# Shaping an antibody interface against YgiN

The target is the quinol monooxygenase YgiN from Sphingobium: MMLTILVTMTVKAEDADEFEAALNALIPLLRKTEPETLRFDCYRVARQDGVYRLLEAYTSREALDFHINNPATEAQRATFKRLLSGPTEVLTLTPLGGK

The starting antibody Fv, numbered sequentially along each chain, is: VH: QVQLQQSGPGLVKPSQTLSLTCGISGDSISTSGAWWNWLRQSPSRGLEWLGRTYVPLRRINDYAVSMKSRITINPDTSRNQFSLQLNSVTPEDTAVYYCARSTIKISDWGGPYFDVWGRGTLVTVSS VL: QSVLTQPPSASGTPGQRVTISCSGSSSNIGGFDVNWYQQVPGKPPKLLIYYDDDRPSGVSDRFSGSKSGTSASLAISGLQSEDEADYYCEAWDSSLSGSVFGGGTKLTVL

Predicted complex (target, then binder):
């Protein structure tokens, strides 16, 4: 069953450049190693330095589990863990459609 | 309850291959989010992680850097078990060998932790 | 030597509080959660604490964990004779791409 989630990650404003560099390095690795990750769209929240929203979609729960266990992205995930100033927030979404 | 049952010879000669098998009951080797690990423990080196395998969706094998040239871990989904092969053993490979399950929680971005362990198998490498 | 550093021994009397330290580096404890294992002689390690300070079901709340920087600590309050065991800290290490352990601490209850 397809899974759509909205993830919020927050870092200190001074760490934003390093966090974004890790995100930018992660995206091509996902493209290369995670064909079951259907969407990984990253956004900086306007006027809230260090606040990020990620819209993610996976073909299944197994695909999400693989994403969080993928050895190819270990270095970037370690950077996220170090820089996060609070817990990662995850909301499960039901798609209503789009244009 | 999840249980891990190890089997294999307790004596191996130098330069030969150490082979062990870990059977899984109460869980599946294909459980999403679960890694299946081999570790060992000796008086001189303590606890050492050797490697792990991940089965669902796409198989992954991770080996400790120090072991990569000699180690193979193979899952067998039809028998719900996984094996360790360690080539070219020396007496320094004498240890109690453990298999273990590990997991990572999604919300924490944390590292793995070993929540279920086998009973251990003493393997002695000696002529 | 072990990658993580623990004192080789610790001791206390029943009812006391004992702490066991674990020292690492930025590539392990500084970036990843610390897990603790209890090992009774002749048995495999048993998970005692995971993710720095969480306890599995069935582990007494007398056991607690904490972490600061590149160091972690296991605390045992209300010490009991059955707490005599070896205790190991463990964390993932990004430079070695694998789990690393402390050398273990033998706890004696006097």
């Amino acid at each position: 069953m397809m899974l759509t989630i909205l993830v919020t990650m927050t870092v200190k404003a001074e760490d934003a450049d390093e966090f974004e560099a890790a995100l930018n390095a992660l995206i091509p690795l996902l493209r290369k190693t995670e064909p079951e990750t259907l969407r990984f769209d990253c956004y900086r929240v306007a006027r809230q330095d260090g606040v990020y929203r990620l819209l993610e979609a996976y073909t299944s729960r197994e695909a999400l589990d693989f994403h969080i266990n993928n050895p190819a992205t270990e270095a970037q995930r370690a950077t996220f863990k170090r820089l996060l100033s609070g817990p990662t927030e995850v909301l499960t979404l039901t798609p209503l459609g789009g244009k | 309850q999840v249980q891990l049952q190890q089997s294999g010879p307790g004596l191996v000669k130098p330069s030969q291959t150490l082979s062990l098998t870990c059977g899984i009951s109460g869980d599946s080797i294909s459980t999403s989010g679960a890694w299946w690990n081999w570790l060992r423990q000796s008086p001189s080196r303590g606890l050492e992680w050797l490697g792990r395998t991940y089965v669902p969706l796409r198989r992954i094998n991770d080996y400790a850097v120090s072991m990569k040239s000699r180690i193979t871990i193979n899952p067998d989904t039809s028998r719900n078990q996984f094996s360790l092969q360690l080539n070219s053993v020396t007496p320094e490979d004498t240890a109690v060998y453990y298999c273990a399950r590990s997991t990572i929680k999604i919300s924490d971005w944390g590292g793995p932790y070993f929540d279920v362990w086998g009973r251990g198998t003493l393997v002695t490498v000696s002529s | 030597q072990s990658v993580l550093t623990q004192p080789p021994s610790a001791s206390g009397t029943p009812g006391q509080r004992v702490t066991i330290s674990c020292s690492g580096s930025s590539s392990n404890i500084g970036g990843f959660d610390v897990n603790w294992y209890q090992q009774v002689p002749g048995k495999p390690p048993k998970l005692l604490i995971y993710y720095d300070d969480d306890r599995p079901s069935g582990v007494s709340d007398r056991f607690s964990g904490s972490k600061s920087g590149t160091s972690a600590s296991l605390a045992i309050s209300g010490l009991q004779s059955e707490d005599e065991a070896d205790y190991y800290c463990e964390a993932w290490d990004s430079s070695l791409s694998g789990s690393v352990f402390g050398g273990g601490t033998k706890l004696t209850v006097l």

All structures and effects of edits described here come from computed predictions, and none has been measured.

## The antibody's binding loops

With heavy S32N and light S94D, predicted binding moves downward from that of the starting design. The edits put an amide in CDR-H1 and a negative charge in CDR-L3. Neither design docks reliably, so contacts cannot explain the drop, and the start remains the current lead.

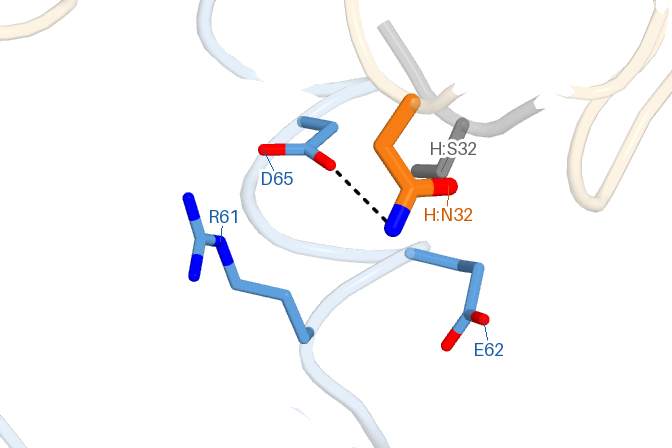
Heavy S32N with target R61, E62 and D65; close-ups show the old side chain in gray, the new in orange and target residues in blue. The close-ups each come from a single predicted structure, whose polar contacts are dashed; the text follows the consensus of the predictions, so the two can differ.

Relative to the current lead, light S97T is predicted to bind about the same. Threonine keeps the hydroxyl at this CDR-L3 position and adds a methyl group. Docking stays uncertain, and the edit is not kept.

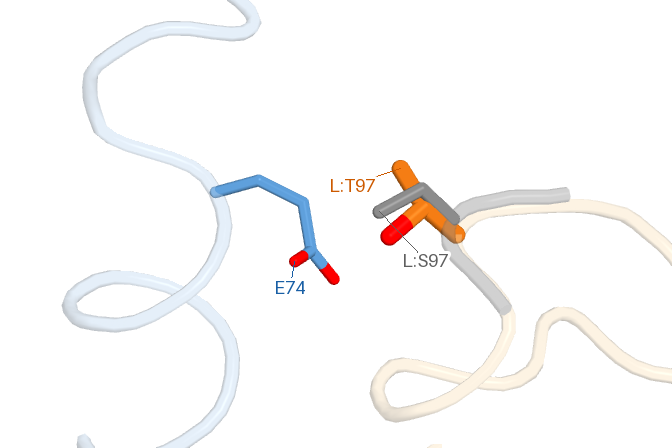
Light S97T with target E74.

The modelled interface for heavy S32I/W35S is likely worse than the current lead's. CDR-H1 gains a hydrophobic branch and loses an aromatic side chain, but there is no dependable pose to interpret.

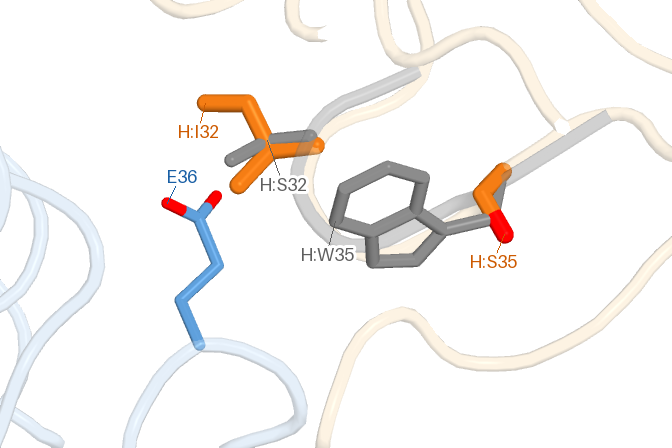
Heavy S32I/W35S with target E36, the old binder laid onto the new pose.

Heavy I104L is predicted to hurt binding. It only moves a side-chain branch in CDR-H3, which suggests that shape matters here, although the antibody's placement remains unresolved.

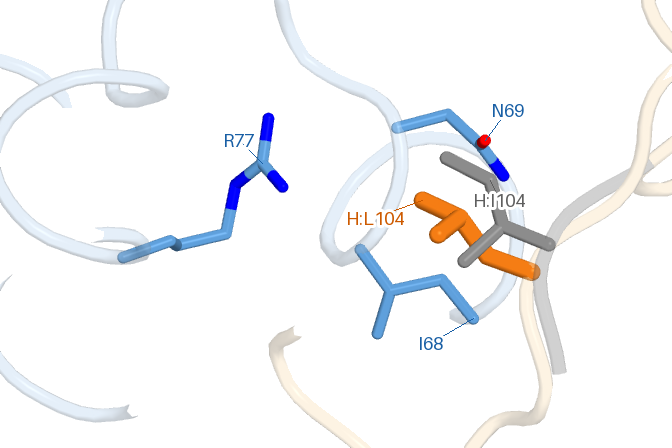
Heavy I104L with target I68, N69 and R77.

After heavy Y54L, computed binding falls. This CDR-H2 position keeps some hydrophobic bulk but loses its ring and hydroxyl. Again there are no trustworthy contacts to compare.

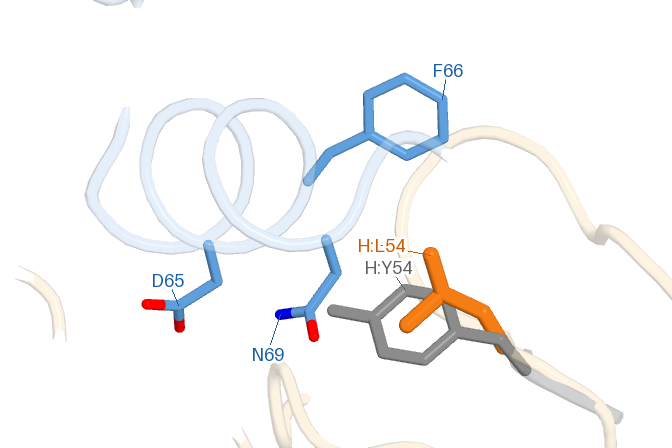
Heavy Y54L with target D65, F66 and N69.

Heavy S107F is expected to bind far better than the current lead, and takes its place. The complex now has a well-defined pose, with the new CDR-H3 ring against target I5 and V90 on the strands and L64 on a helix. Phenylalanine plausibly covers this hydrophobic patch in a way that small, polar serine cannot.

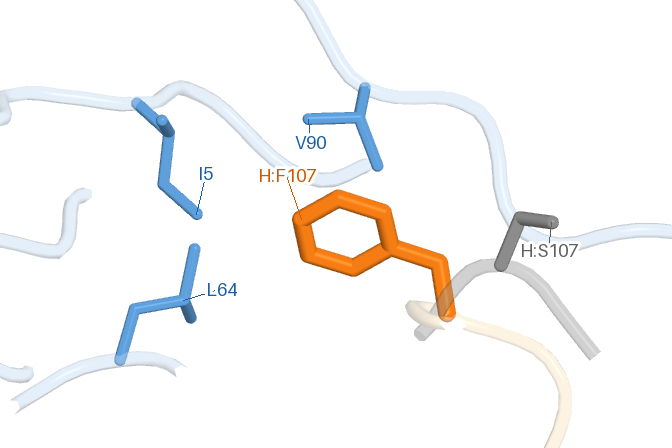
Heavy S107F with target I5, L64 and V90.

## Around target L64 and D65

For heavy S32W/G110A, the predicted interface is far worse than the current lead's. Before the edits, heavy S32 rests against target D65 and hydrogen-bonds to it, while heavy G110 grazes target K81. Afterward, no reliable pose remains. Tryptophan may crowd the site, or alanine may restrict the CDR-H3 backbone; the pair cannot separate these possibilities.

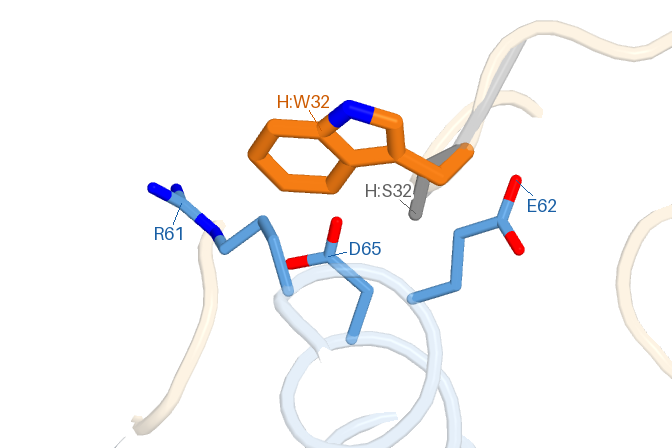
Heavy S32W laid onto the earlier pose, with target R61, E62 and D65.

Heavy Y54L/F107I badly hurts predicted binding. In the current lead, heavy Y54 only brushes target D65, F66 and N69, while heavy F107 covers the hydrophobic patch. Without the two rings, docking becomes uncertain. Isoleucine may fill the patch poorly, but Y54L is already unfavorable alone in the starting design.

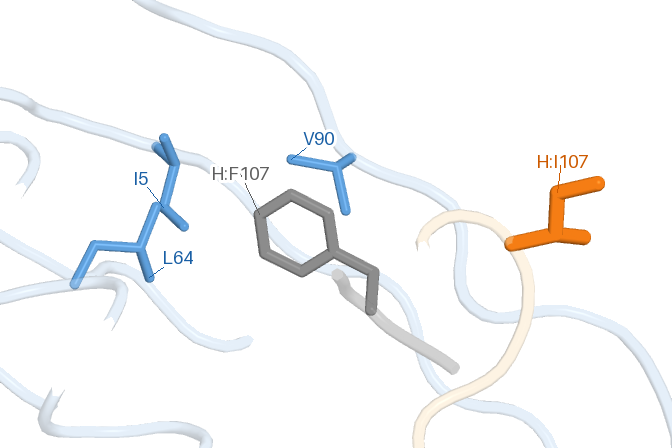
Heavy F107I laid onto the earlier pose, with target I5, L64 and V90.

With heavy S32K and light F32Y, modelled binding drops sharply. The serine's hydrogen bond to target D65 and the CDR-L1 ring's contact with target A78 give way to an unresolved pose. Lysine might seem a natural partner for aspartate, but opposite charges also need suitable geometry. Either its length or tyrosine's added hydroxyl could be responsible.

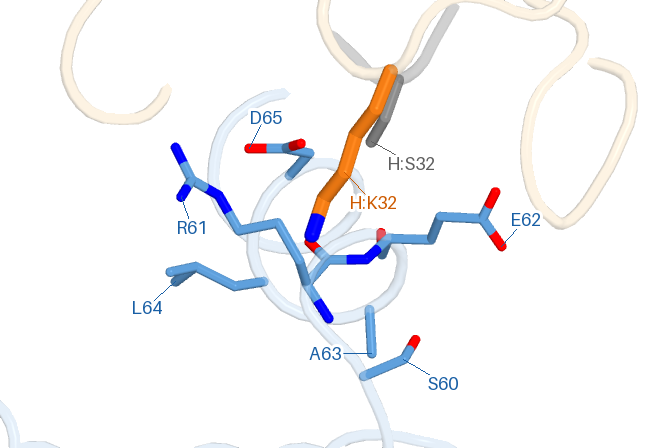
Heavy S32K laid onto the earlier pose, with target S60 through D65.

## Target E74, K81 and their surroundings

Light S97D is predicted to bind worse than the current lead. The serine skims target E74, whereas aspartate makes no lasting contact. Repulsion between two carboxylates is a reasonable inference, consistent with the earlier tolerance of uncharged threonine.

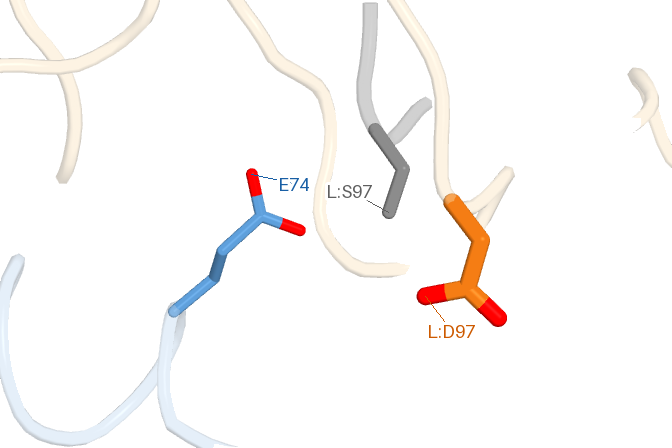
Light S97D with target E74.

The computed interface for heavy W109F with light W92L is likely better, and this mutant becomes the current lead. Heavy F109 keeps tryptophan's contacts with target R77, K81 and L84 and adds M9 and F80, suggesting that the smaller ring settles further into a hydrophobic pocket. Light L92 still lies against target E74, without tryptophan's hydrogen bond.

Elsewhere, heavy W35 gains packing with target P71, and heavy Y54 with target F66. Heavy R58 trades a hydrogen bond to the target T33 backbone for contact with P35. Neither edit can be credited alone.

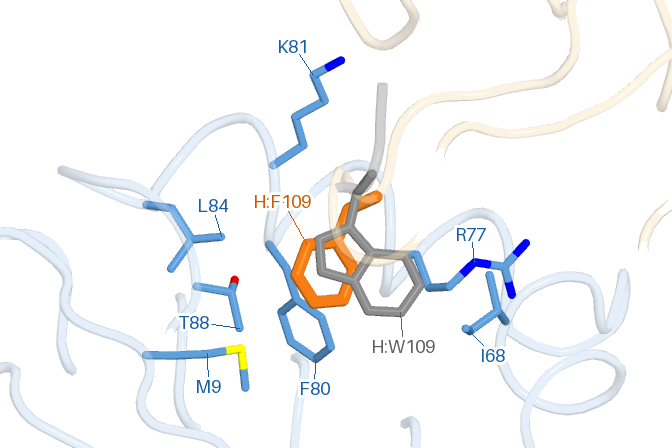
Heavy W109F with target M9, R77, F80, K81 and L84.

Heavy S32N/D108E is expected to hurt binding severely. Asparagine preserves both the packing and the hydrogen bond with target D65, but the salt bridge from heavy D108 to target K81 dwindles to a glancing contact. Glutamate's extra methylene may misplace the charge, though the asparagine could also contribute. New packing elsewhere, including heavy L57 against target E62, does not compensate.

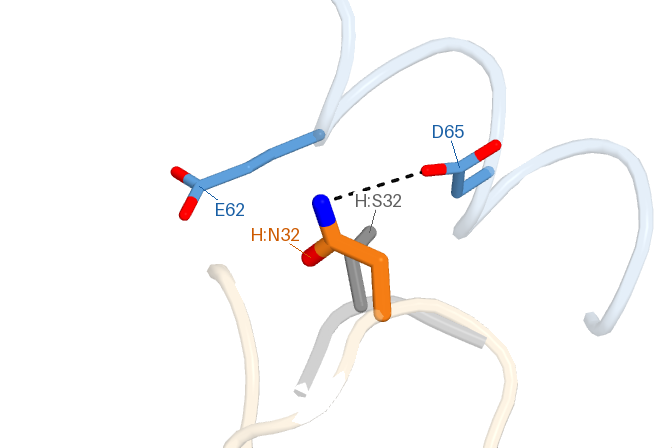
Heavy S32N with target E62 and D65.

After heavy F109I and light L92I, predicted binding moves steeply downward. Light I92 still meets target E74, but heavy I109 retains only target R77 and K81, losing M9, F80 and L84. Heavy F107 also parts from target I5 and L64, and heavy I106 from target I68. The shorter, branched side chain at heavy 109 may seat the whole loop less well.

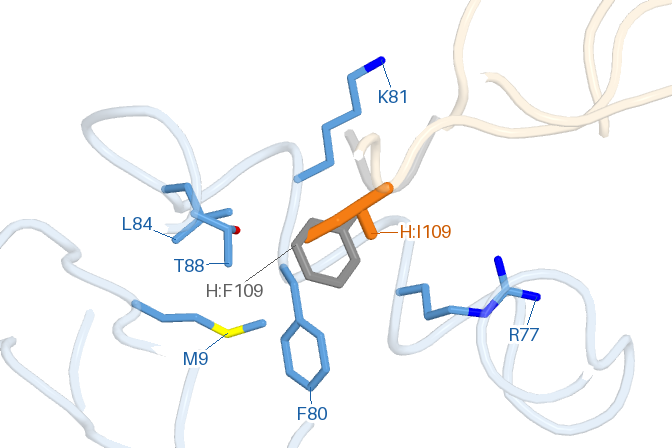
Heavy F109I with target M9, R77, F80, K81 and L84.

## Target I68 and the light-chain edge

Relative to the current lead, heavy G33A/I106P is predicted to bind far better, and both edits carry forward. Glycine only grazes target D65 and N69, whereas alanine nestles against D65. Proline keeps isoleucine's contact with target I68.

Heavy Y54, L57 and F107 gain packing with target N69, E62 and T88, respectively. Meanwhile, heavy S32 loses its hydrogen bond and packing with target D65, and heavy W35 its packing with target N69. Both edits restrict backbone freedom, so they may hold the loops in a favorable shape, but their separate shares are unknown.

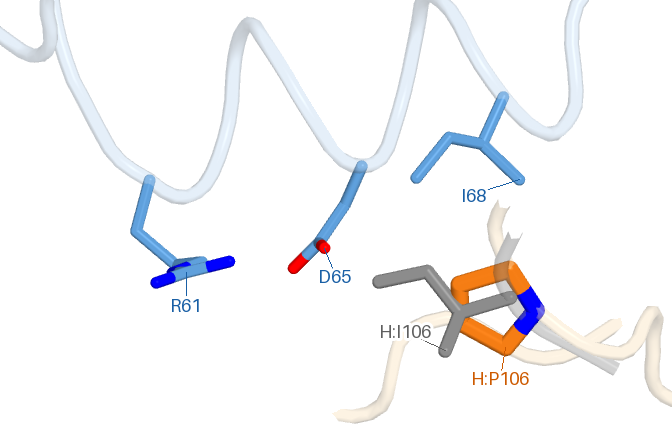
Heavy I106P with target R61, D65 and I68.

The modelled interface for heavy I104V is about equal to the current lead's. One carbon shorter, valine exchanges packing against target N69 for faint contact with I68 and N69. Heavy F107 picks up target I68, perhaps offsetting the loss. The edit is not kept.

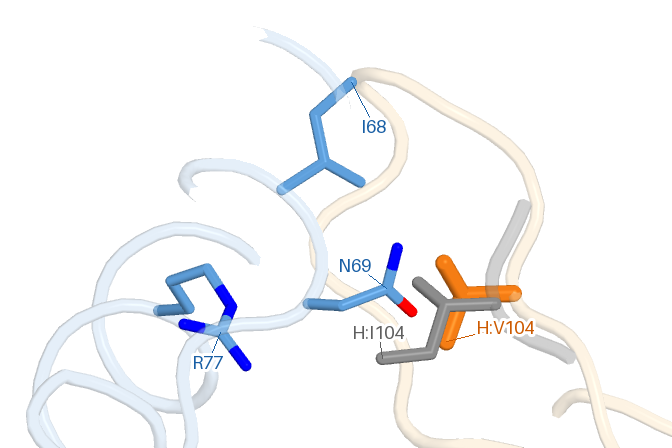
Heavy I104V with target I68, N69 and R77.

Light Y51R/L92G greatly hurts computed binding. Tyrosine's marginal contact with target K81 disappears, as does leucine's packing with target E74. Packing is also lost between light D33 and target K81, and between heavy F107 and target L64. Arginine in CDR-L2 may be repelled by the lysine, and glycine has no side chain to pack; either could unsettle the interface.

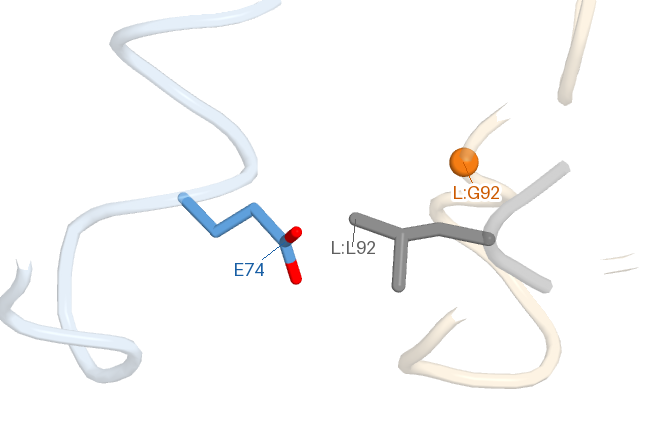
Light L92G with target E74.

## The target strands and the surface near F66

With heavy A33S/F107S, predicted binding declines. Heavy S33 keeps alanine's contact with target D65 and adds a hydrogen bond to N69. Heavy S107, however, loses the ring's packing with target I5, L64, T88 and V90, along with a backbone hydrogen bond to T88. Uncovering that patch probably outweighs the new polar contact, in line with the earlier gain from S107F alone.

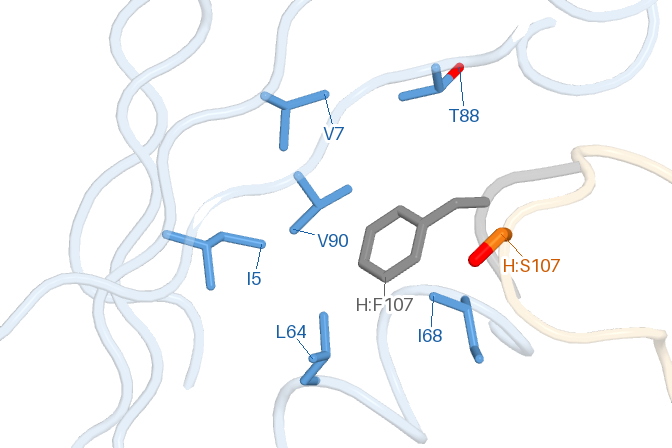
Heavy F107S with target I5, L64, T88 and V90.

Heavy L57I/F107Q is expected to bind worse than the current lead. Isoleucine preserves leucine's contacts with target E36, E62, A63 and F66. Glutamine gives up phenylalanine's packing and backbone hydrogen bond, and scarcely reaches target V90. A polar amide facing a hydrophobic patch is the likelier cause, though neither edit is tested alone.

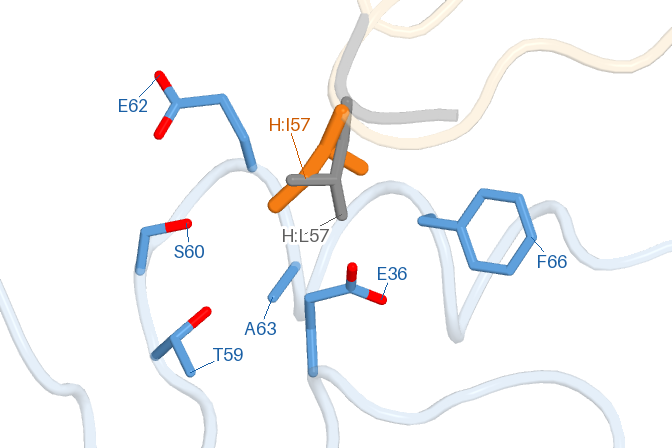
Heavy L57I with target E36, E62, A63 and F66.

## The whole interface

The best design overall carries heavy G33A/I106P/S107F/W109F and light W92L, and is predicted to bind far better than the start, in a well-defined pose.

Its sequence is: VH: QVQLQQSGPGLVKPSQTLSLTCGISGDSISTSAAWWNWLRQSPSRGLEWLGRTYVPLRRINDYAVSMKSRITINPDTSRNQFSLQLNSVTPEDTAVYYCARSTIKPFDFGGPYFDVWGRGTLVTVSS VL: QSVLTQPPSASGTPGQRVTISCSGSSSNIGGFDVNWYQQVPGKPPKLLIYYDDDRPSGVSDRFSGSKSGTSASLAISGLQSEDEADYYCEALDSSLSGSVFGGGTKLTVL

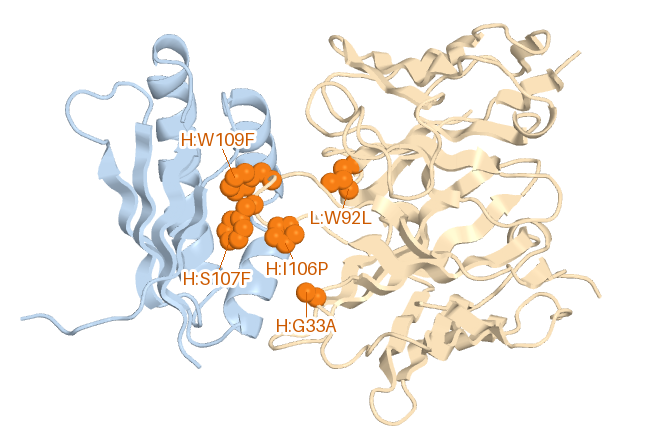
The final complex, with the target pale blue, the binder pale orange and side chains that differ from the start as orange spheres.

The predictions favor a CDR-H3 that presents two phenylalanines. Heavy F107 covers target I5, L64, T88 and V90, and is the only gain isolated by a single edit. Heavy F109 reaches target M9, F80 and L84. Between them, the short acidic side chain of heavy D108 forms a salt bridge with target K81, as does light D33.

Around this core, the favored design pairs a small heavy A33 at target D65 with a rigid heavy P106 at target I68. Heavy Y54, L57 and I60 supply aromatic and aliphatic packing around target F66, heavy R58 forms a salt bridge with target E36, and heavy W35 hydrogen-bonds to target N69. Light F32 and L92 lie against target A78 and E74, respectively.

The predictions disfavor leucine at heavy 54 or 104 in the starting design, and aspartate at light 97 near target E74. With less certainty, because the edits come in pairs, they also argue against replacing either CDR-H3 phenylalanine with a nonaromatic residue, lengthening heavy D108, enlarging heavy S32 or removing the side chain at light 92.